# Side-chain swaps in a nanobody against ribosomal protein bL9

The target is the bacterial large ribosomal subunit protein bL9.

Target sequence: MKRVKVIMNDGKIVEVKYGYANYLIKMGLAQVYSESKIKEMEYQKKILLEKQERQKKKALELKSKLEKEKISFLVKVGEDNRMYGSITNKDIAEKLKEKGYDIDRKSILLEEPIRAIGSYTIPIKLHSEVIAEIKVKVEKE

Starting nanobody, numbered sequentially rather than by an antibody scheme: QVQLQESGGGLVQPGGSLRLSCAASGSDFSGNTNGWYRQPPGKQREWVATIFRRGTTKYADSVKGRFAISRDNAKNTVYLQMNDLKPEDTAVYYCNAWIGFDKSWGQGTQVTVSS

A model of the two together, with the target as the first chain:
Amino acid sequence: MKRVKVIMNDGKIVEVKYGYANYLIKMGLAQVYSESKIKEMEYQKKILLEKQERQKKKALELKSKLEKEKISFLVKVGEDNRMYGSITNKDIAEKLKEKGYDIDRKSILLEEPIRAIGSYTIPIKLHSEVIAEIKVKVEKE
Amino acid sequence: QVQLQESGGGLVQPGGSLRLSCAASGSDFSGNTNGWYRQPPGKQREWVATIFRRGTTKYADSVKGRFAISRDNAKNTVYLQMNDLKPEDTAVYYCNAWIGFDKSWGQGTQVTVSS
């Protein structure tokens, strides 16, 4: 009885009887095994991994640029140095855009709006594993 | 200025757990944001988790649901509970702290997850 190899949907290569192989392929549970198919799958995996590495590298390059920046806000304050308003992640994103950085405000990890003058280091999530830390200075007009 | 020292690293099997500690001296954590980072072998240091001054936490996608950052201000200690550890979690783990523009790092603790 002839046995053939198939590629299961989880990527495992199994050797089964010919009739069962045909059943698995017909039901969409496996694919026909071939040397060229395996090489194509390996090539596509390599391309995907290279793309992911390139995206992380771009995030690291952007991190390096952002961490050299210092953005400033001039604000009006009351008697206790409290601001009449607040600085939000939207405001930070707008200030960064003025400097040429197109940063999604949702990526700016501001726990709460800034309501006092001072020096703040604000994390920006550029990638699942890349955080840039920007310097934000809030100063009295 | 905050001085930081990590501990709790070690060798663990896949699926295991470790709890890392980061003890501060010189001043308390009041007003600090704390983070955990890791440096895998041959790779650059990467972000793992952050705990903000008011206790909000954020995580890298690769550890979300498996790792938990916490802080005990009375003990001036930040923790990283690491569950369901995987070989790719093998790295030197560093904690940091900052207030304003001042940032301090610990010396690191080795975590090895061997199959």

None of these binders has been made or tested; all structures and binding effects are computed predictions.

## Trial 1: K58V

Is K58V predicted to be good or bad for binding?

Result: Good, and this design becomes the parent sequence. In the binder's CDR2, valine keeps the contact that lysine made with target L109. A compact, uncharged side chain plausibly suits this hydrophobic neighbour better. The framework also shifts its hold on target E129: binder A60 gains a contact and D61 and S62 gain backbone hydrogen bonds, while W47 loses its backbone bond and the like-charged E46 loses contact.

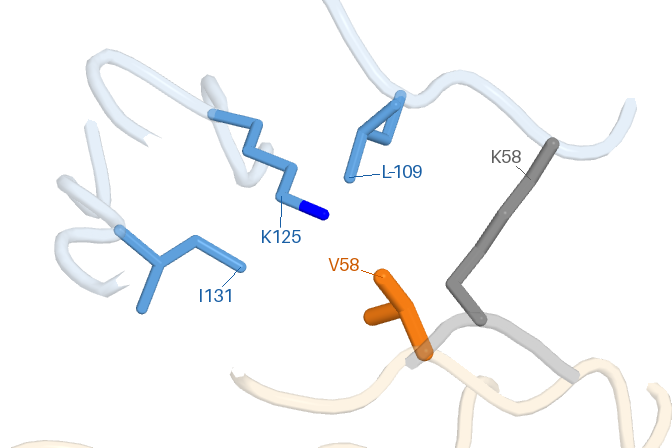
K58V beside target L109, K125 and I131, with the old side chain gray, the new one orange and target residues blue. In every panel, a dashed line is a polar contact in that particular model; the description keeps to bonds found in a majority of the models.

## Trial 2: F52Y

What is the expected binding outcome of F52Y relative to the parent sequence?

Result: Likely comparable, so the swap is not kept. Either ring at this CDR2 position rests against target L109, E111 and P123, and the added hydroxyl finds no partner. Binder Y37 and K103 lose their polar links to target E133, and binder R53 its salt bridge to target E112, at no evident net cost.

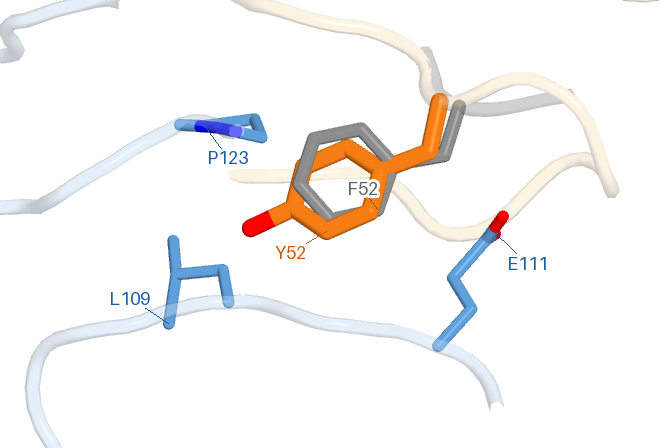
F52Y with target L109, E111 and P123.

## Trial 3: N32Q+Y59S

Does N32Q+Y59S leave predicted binding intact?

Result: Yes, and it improves it, so both swaps join the parent sequence. Binder position 32, in CDR1, has no stable contact with the target before or after. In CDR2, Y59 grazes target K125 and S128, and the smaller serine grazes only K125. These contacts do not explain the gain, and neither swap can be credited alone.

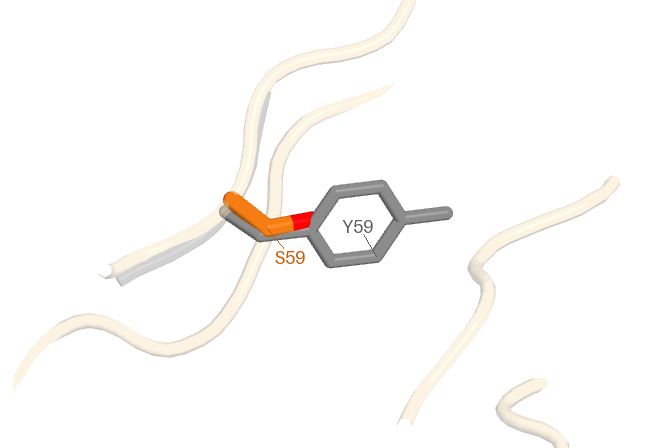
Y59S, with no target residue near enough to draw.

## Trial 4: T56S

Consider T56S. Does it raise, lower or preserve predicted binding?

Result: It preserves it, and the parent sequence keeps threonine. Binder T56, in CDR2, hydrogen-bonds to target E111 through both backbone and side chain. Serine retains these bonds but loses the packing against E111, which suggests that the methyl group contributes little.

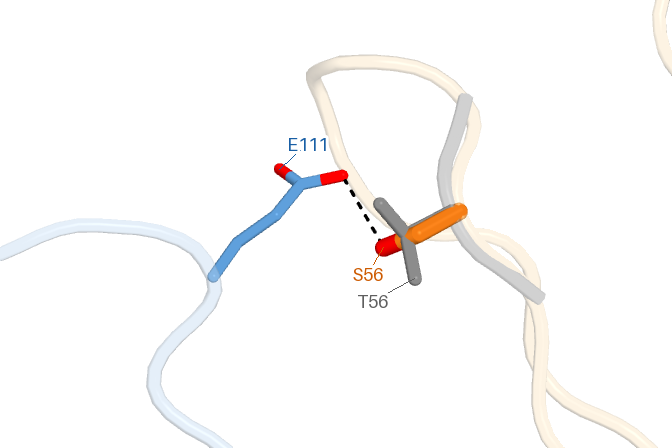
T56S beside target E111.

## Trial 5: G55A

Does G55A favour or disfavour binding in the model?

Result: It does neither, and it is set aside. The binder's G55, in CDR2, makes a backbone hydrogen bond to target E111, whereas alanine only brushes that residue. Neighbouring binder residues still hold E111, which may be why the bond is dispensable.

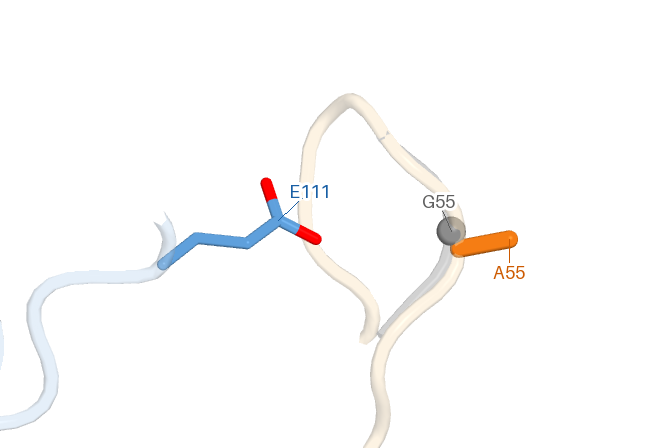
G55A next to target E111.

## Trial 6: G100Y

If the binder carried G100Y, would its predicted binding get stronger?

Result: No, it would weaken greatly, so glycine stays. In CDR3, binder G100 hydrogen-bonds to T121 on a target strand, including a backbone-to-backbone link. Tyrosine makes no lasting contact, and binder F101 loses touch with target Y120. Glycine probably lets the loop lie close to the strand in a way that a bulky ring cannot.

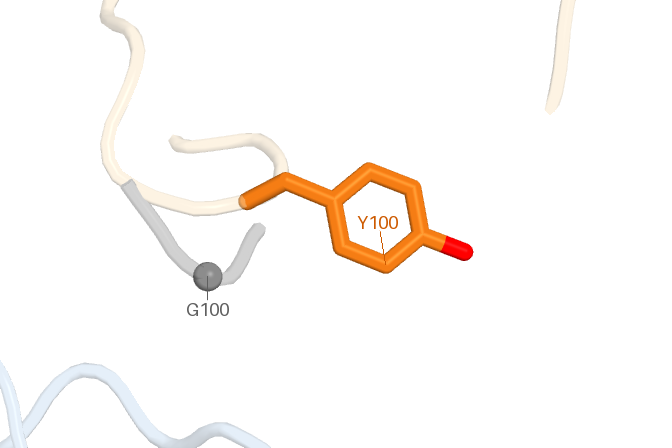
G100Y, with the old binder laid onto the new pose and no target residue near enough to draw.

## Trial 7: G55I+S59V

Is G55I+S59V good or bad for modelled binding?

Result: Bad, and both CDR2 swaps are dropped. Binder I55 only skims target E111, losing glycine's backbone bond, while position 59 remains in faint contact with target K125. Binder V58 moves from target L109 to K125, R53 loses its salt bridge to target E112, and W98 trades a hydrogen bond to target T121 for one to E133.

Alanine lost the same bond at position 55 without penalty, so that loss is unlikely to be the whole cause. The branched side chains may distort CDR2, but their effects cannot be separated.

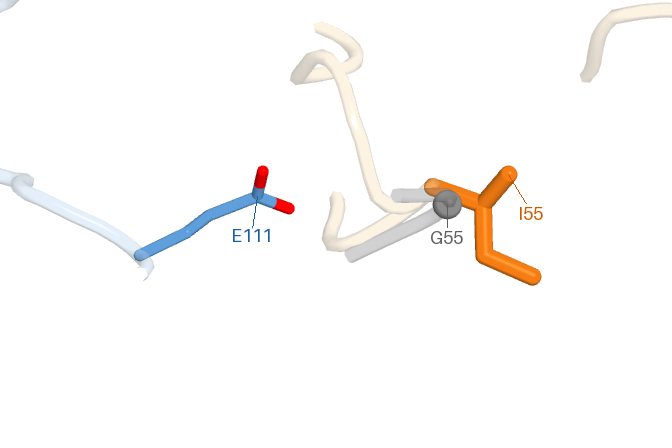
G55I alongside target E111.

## Trial 8: G100Q

How is G100Q expected to bind relative to the parent sequence?

Result: Binding is likely impaired, and the swap is discarded. In the binder's CDR3, glutamine reaches target S119 and retains a hydrogen bond from its backbone to T121, but the backbone-to-backbone link is gone. Binder W98 again switches its hydrogen bond from target T121 to E133. As with tyrosine, binder F101 loses target Y120, suggesting that a sizeable side chain here unsettles the neighbouring ring.

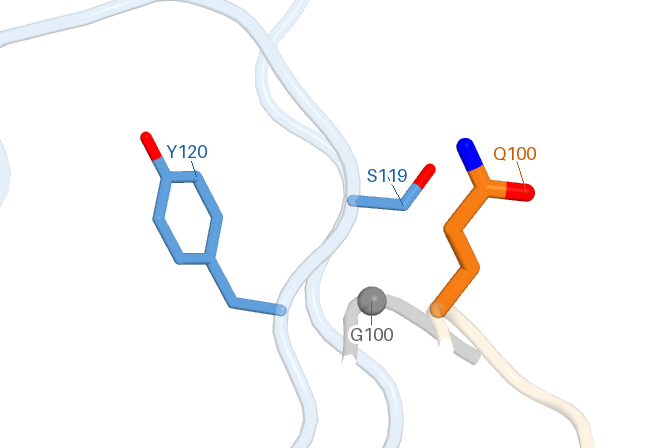
G100Q with target S119 and Y120.

## Trial 9: T57A

Does T57A leave binding intact in the prediction?

Result: Yes, essentially untouched, and the parent sequence stands. Although binder position 57 lies between two contacting CDR2 residues, neither threonine nor alanine steadily engages the target, so trimming the side chain apparently costs nothing.

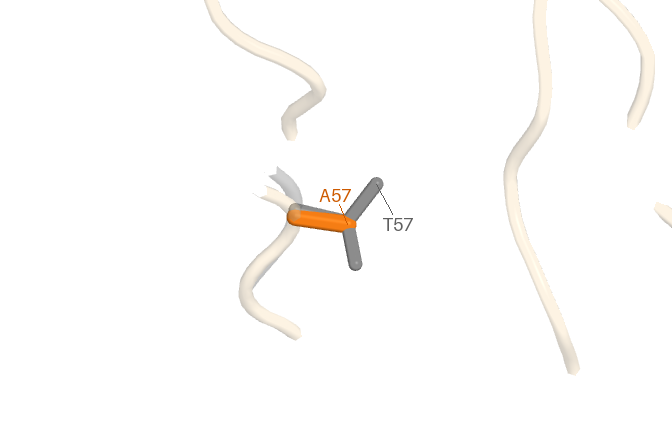
T57A, with no target residue close enough to show.

## Trial 10: S59Q

Consider S59Q. Is it expected to raise, lower or preserve binding?

Result: It is expected to preserve it, and serine is retained. At this binder CDR2 position, both residues make only glancing contact with target K125. The longer polar side chain finds nothing new to hold.

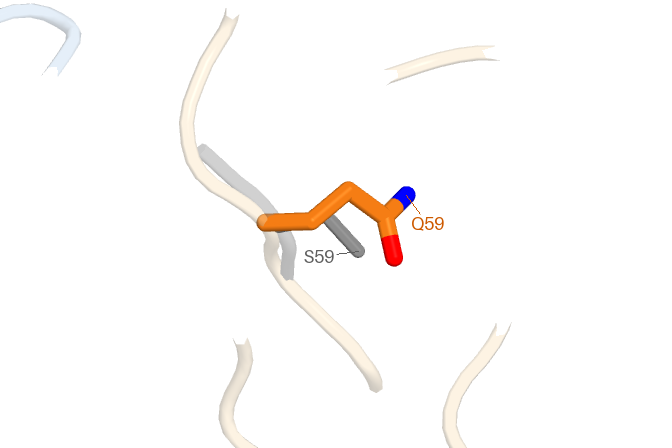
S59Q, with no target residue within drawing range.

## Trial 11: G55K+F101R

Is G55K+F101R predicted to favour or disfavour binding?

Result: It strongly disfavours binding, and neither swap is kept. In CDR3, binder F101 nestles among target K70, S119, Y120, K135 and V136, whereas arginine merely grazes S119. In CDR2, K55 loses the backbone bond to target E111 and forms no salt bridge in return. Binder R53 loses its bridge to target E112 and T56 its packing against E111, while W98 gives up its bond to target T121 and gains links to E133 and K135.

Replacing an aromatic ring with a positive charge among lysines is a plausible cause, though neither swap is tested alone.

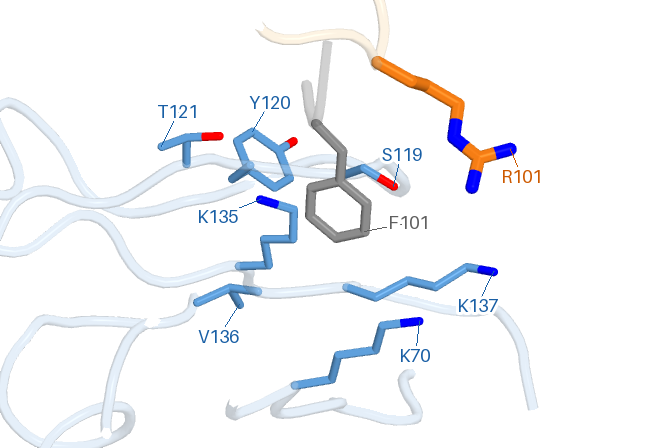
F101R with target K70, S119, Y120, T121, K135, V136 and K137.

## Trial 12: F52L

If the binder carried F52L, would its computed binding get stronger?

Result: Yes, it would get stronger, and leucine enters the parent sequence. In CDR2, it touches the same target residues as phenylalanine: L109, E111 and P123. A smaller aliphatic side chain may fit there more comfortably than either ring, and binder V58 now also reaches target K125.

Binder W98 switches its hydrogen bond from target T121 to E133, and G100 loses its backbone-to-backbone link to T121. Both changes also occur in designs that fare worse, so neither decides the outcome alone.

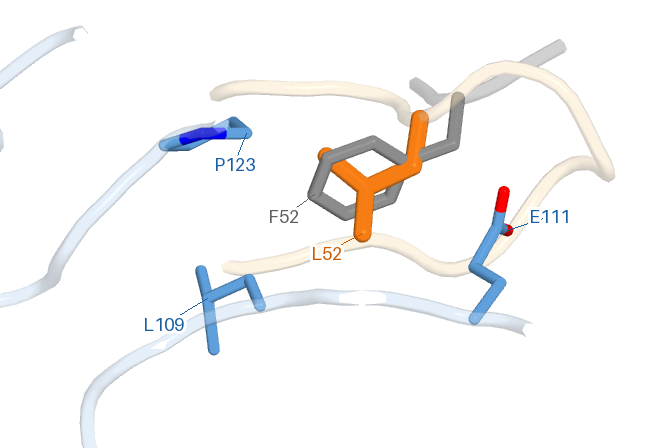
F52L against target L109, E111 and P123.

## Trial 13: G55P

Is G55P good or bad for predicted binding?

Result: Neither good nor bad, so glycine remains. Proline in the binder's CDR2 gives up the backbone hydrogen bond to target E111 for a light touch, and binder R54 loses its packing against target E112. As with alanine, the loop seems to accept a compact replacement, even a rigid one.

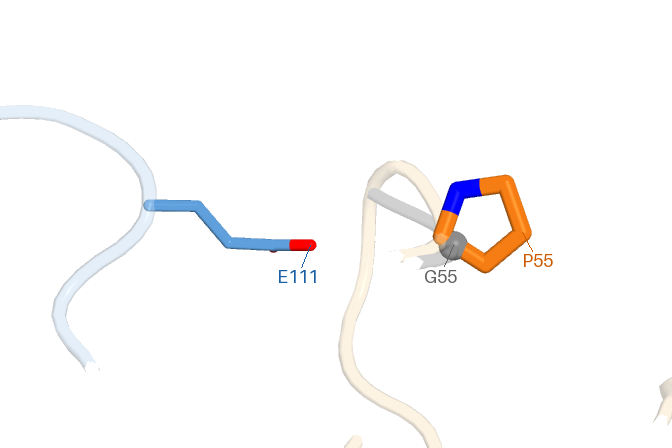
G55P near target E111.

## Trial 14: V58I

What binding outcome is expected for V58I relative to the parent sequence?

Result: Likely comparable, and valine stays. Both branched side chains at this binder CDR2 position lie against target L109 and K125. Isoleucine's extra carbon reaches no new partner, so valine appears large enough.

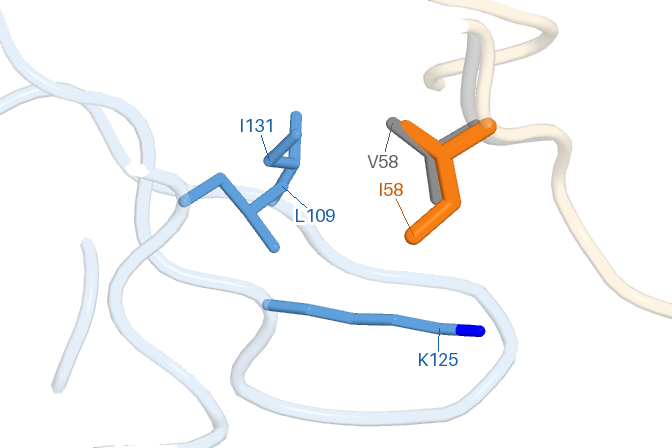
V58I with target L109, K125 and I131.

## Trial 15: T56S

With L52 now in the parent sequence, does T56S leave modelled binding intact?

Result: Yes, essentially untouched, and again it is not adopted. This time the binder's serine keeps the packing against target E111 as well as the backbone and side-chain hydrogen bonds. Either small hydroxyl residue seems to suit this carboxylate.

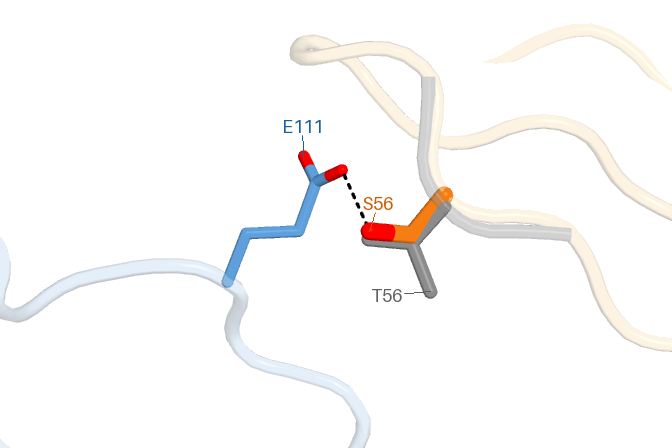
T56S and its target neighbour E111.

## Trial 16: I99K

Consider I99K. Does it raise, lower or preserve computed binding?

Result: It preserves it, and the parent sequence is unchanged. Binder position 99 sits between contacting CDR3 residues but has no persistent target contact as isoleucine or lysine. That probably explains why the added charge makes little difference.

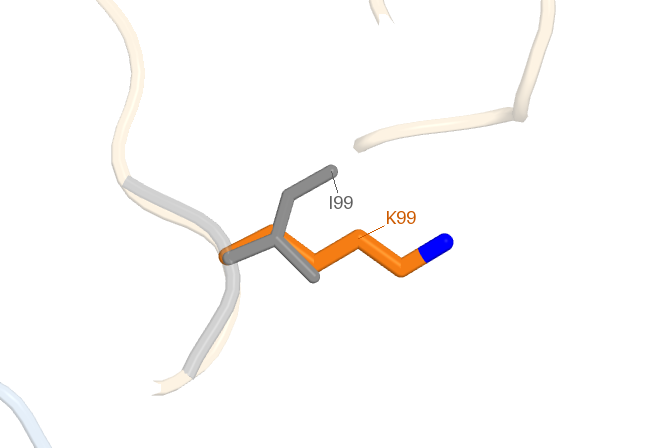
I99K, with no target residue close enough to draw.

## Trial 17: K103V

Does K103V favour or disfavour predicted binding?

Result: It does neither, and lysine is kept. Binder K103, in CDR3, forms a salt bridge with target E133, while valine has no stable contact. Binder Y37 and W98 still hydrogen-bond to E133, which may make the bridge expendable.

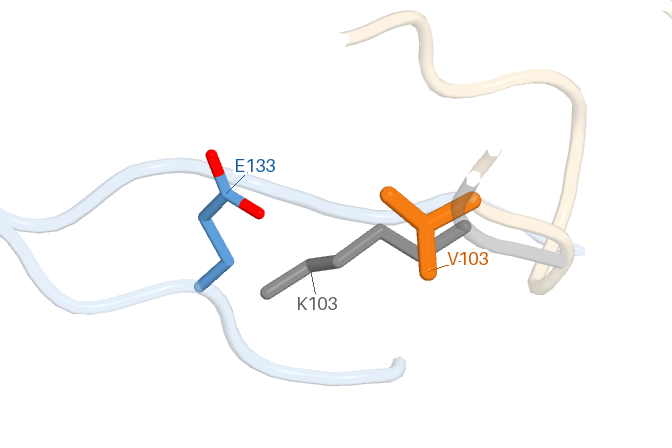
K103V beside target E133.

## What does this target want from a binder?

The best design is that of trial 12, carrying N32Q+F52L+K58V+Y59S. It is predicted to bind far better than the starting nanobody, and its interface is modelled with confidence.

Final sequence: QVQLQESGGGLVQPGGSLRLSCAASGSDFSGQTNGWYRQPPGKQREWVATILRRGTTVSADSVKGRFAISRDNAKNTVYLQMNDLKPEDTAVYYCNAWIGFDKSWGQGTQVTVSS

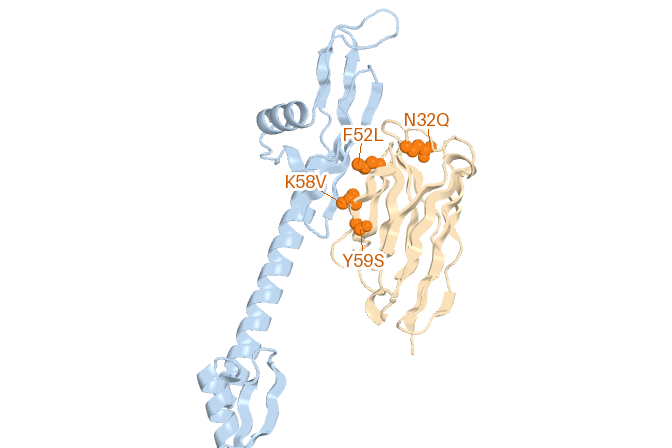
The final complex, with the target pale blue, the binder pale orange and side chains that differ from the start as orange spheres.

In CDR2, the predictions favour modest aliphatic side chains around target L109: leucine at binder position 52, which also meets P123, and valine or isoleucine at 58. Binder residues 53 to 56 hold target E111 through backbone hydrogen bonds, helped by threonine or serine at 56, while R54 forms a salt bridge with target E112. Position 55 accepts glycine, alanine or proline; isoleucine and lysine appear only in paired swaps that fare worse.

In CDR3, the predictions favour glycine at 100, against target T121. They also support keeping F101, whose ring lies among target K70, S119, Y120, K135, V136 and K137, although its only replacement comes paired with another swap.

Binder W98 and the framework complete the modelled interface, though none of these positions is varied. Binder W98 and Y37 hydrogen-bond to target E133, W47 covers target K125 and E129 to I131, and binder residues 60 to 62 grip the target's S128–E129 loop, with D61 also pairing with target K125.

Binder positions 57, 59, 99 and 103 each tolerate a single swap without gain. The predictions argue most clearly against a large side chain at 100 and, less directly, against trading the ring at 101 for a positive charge.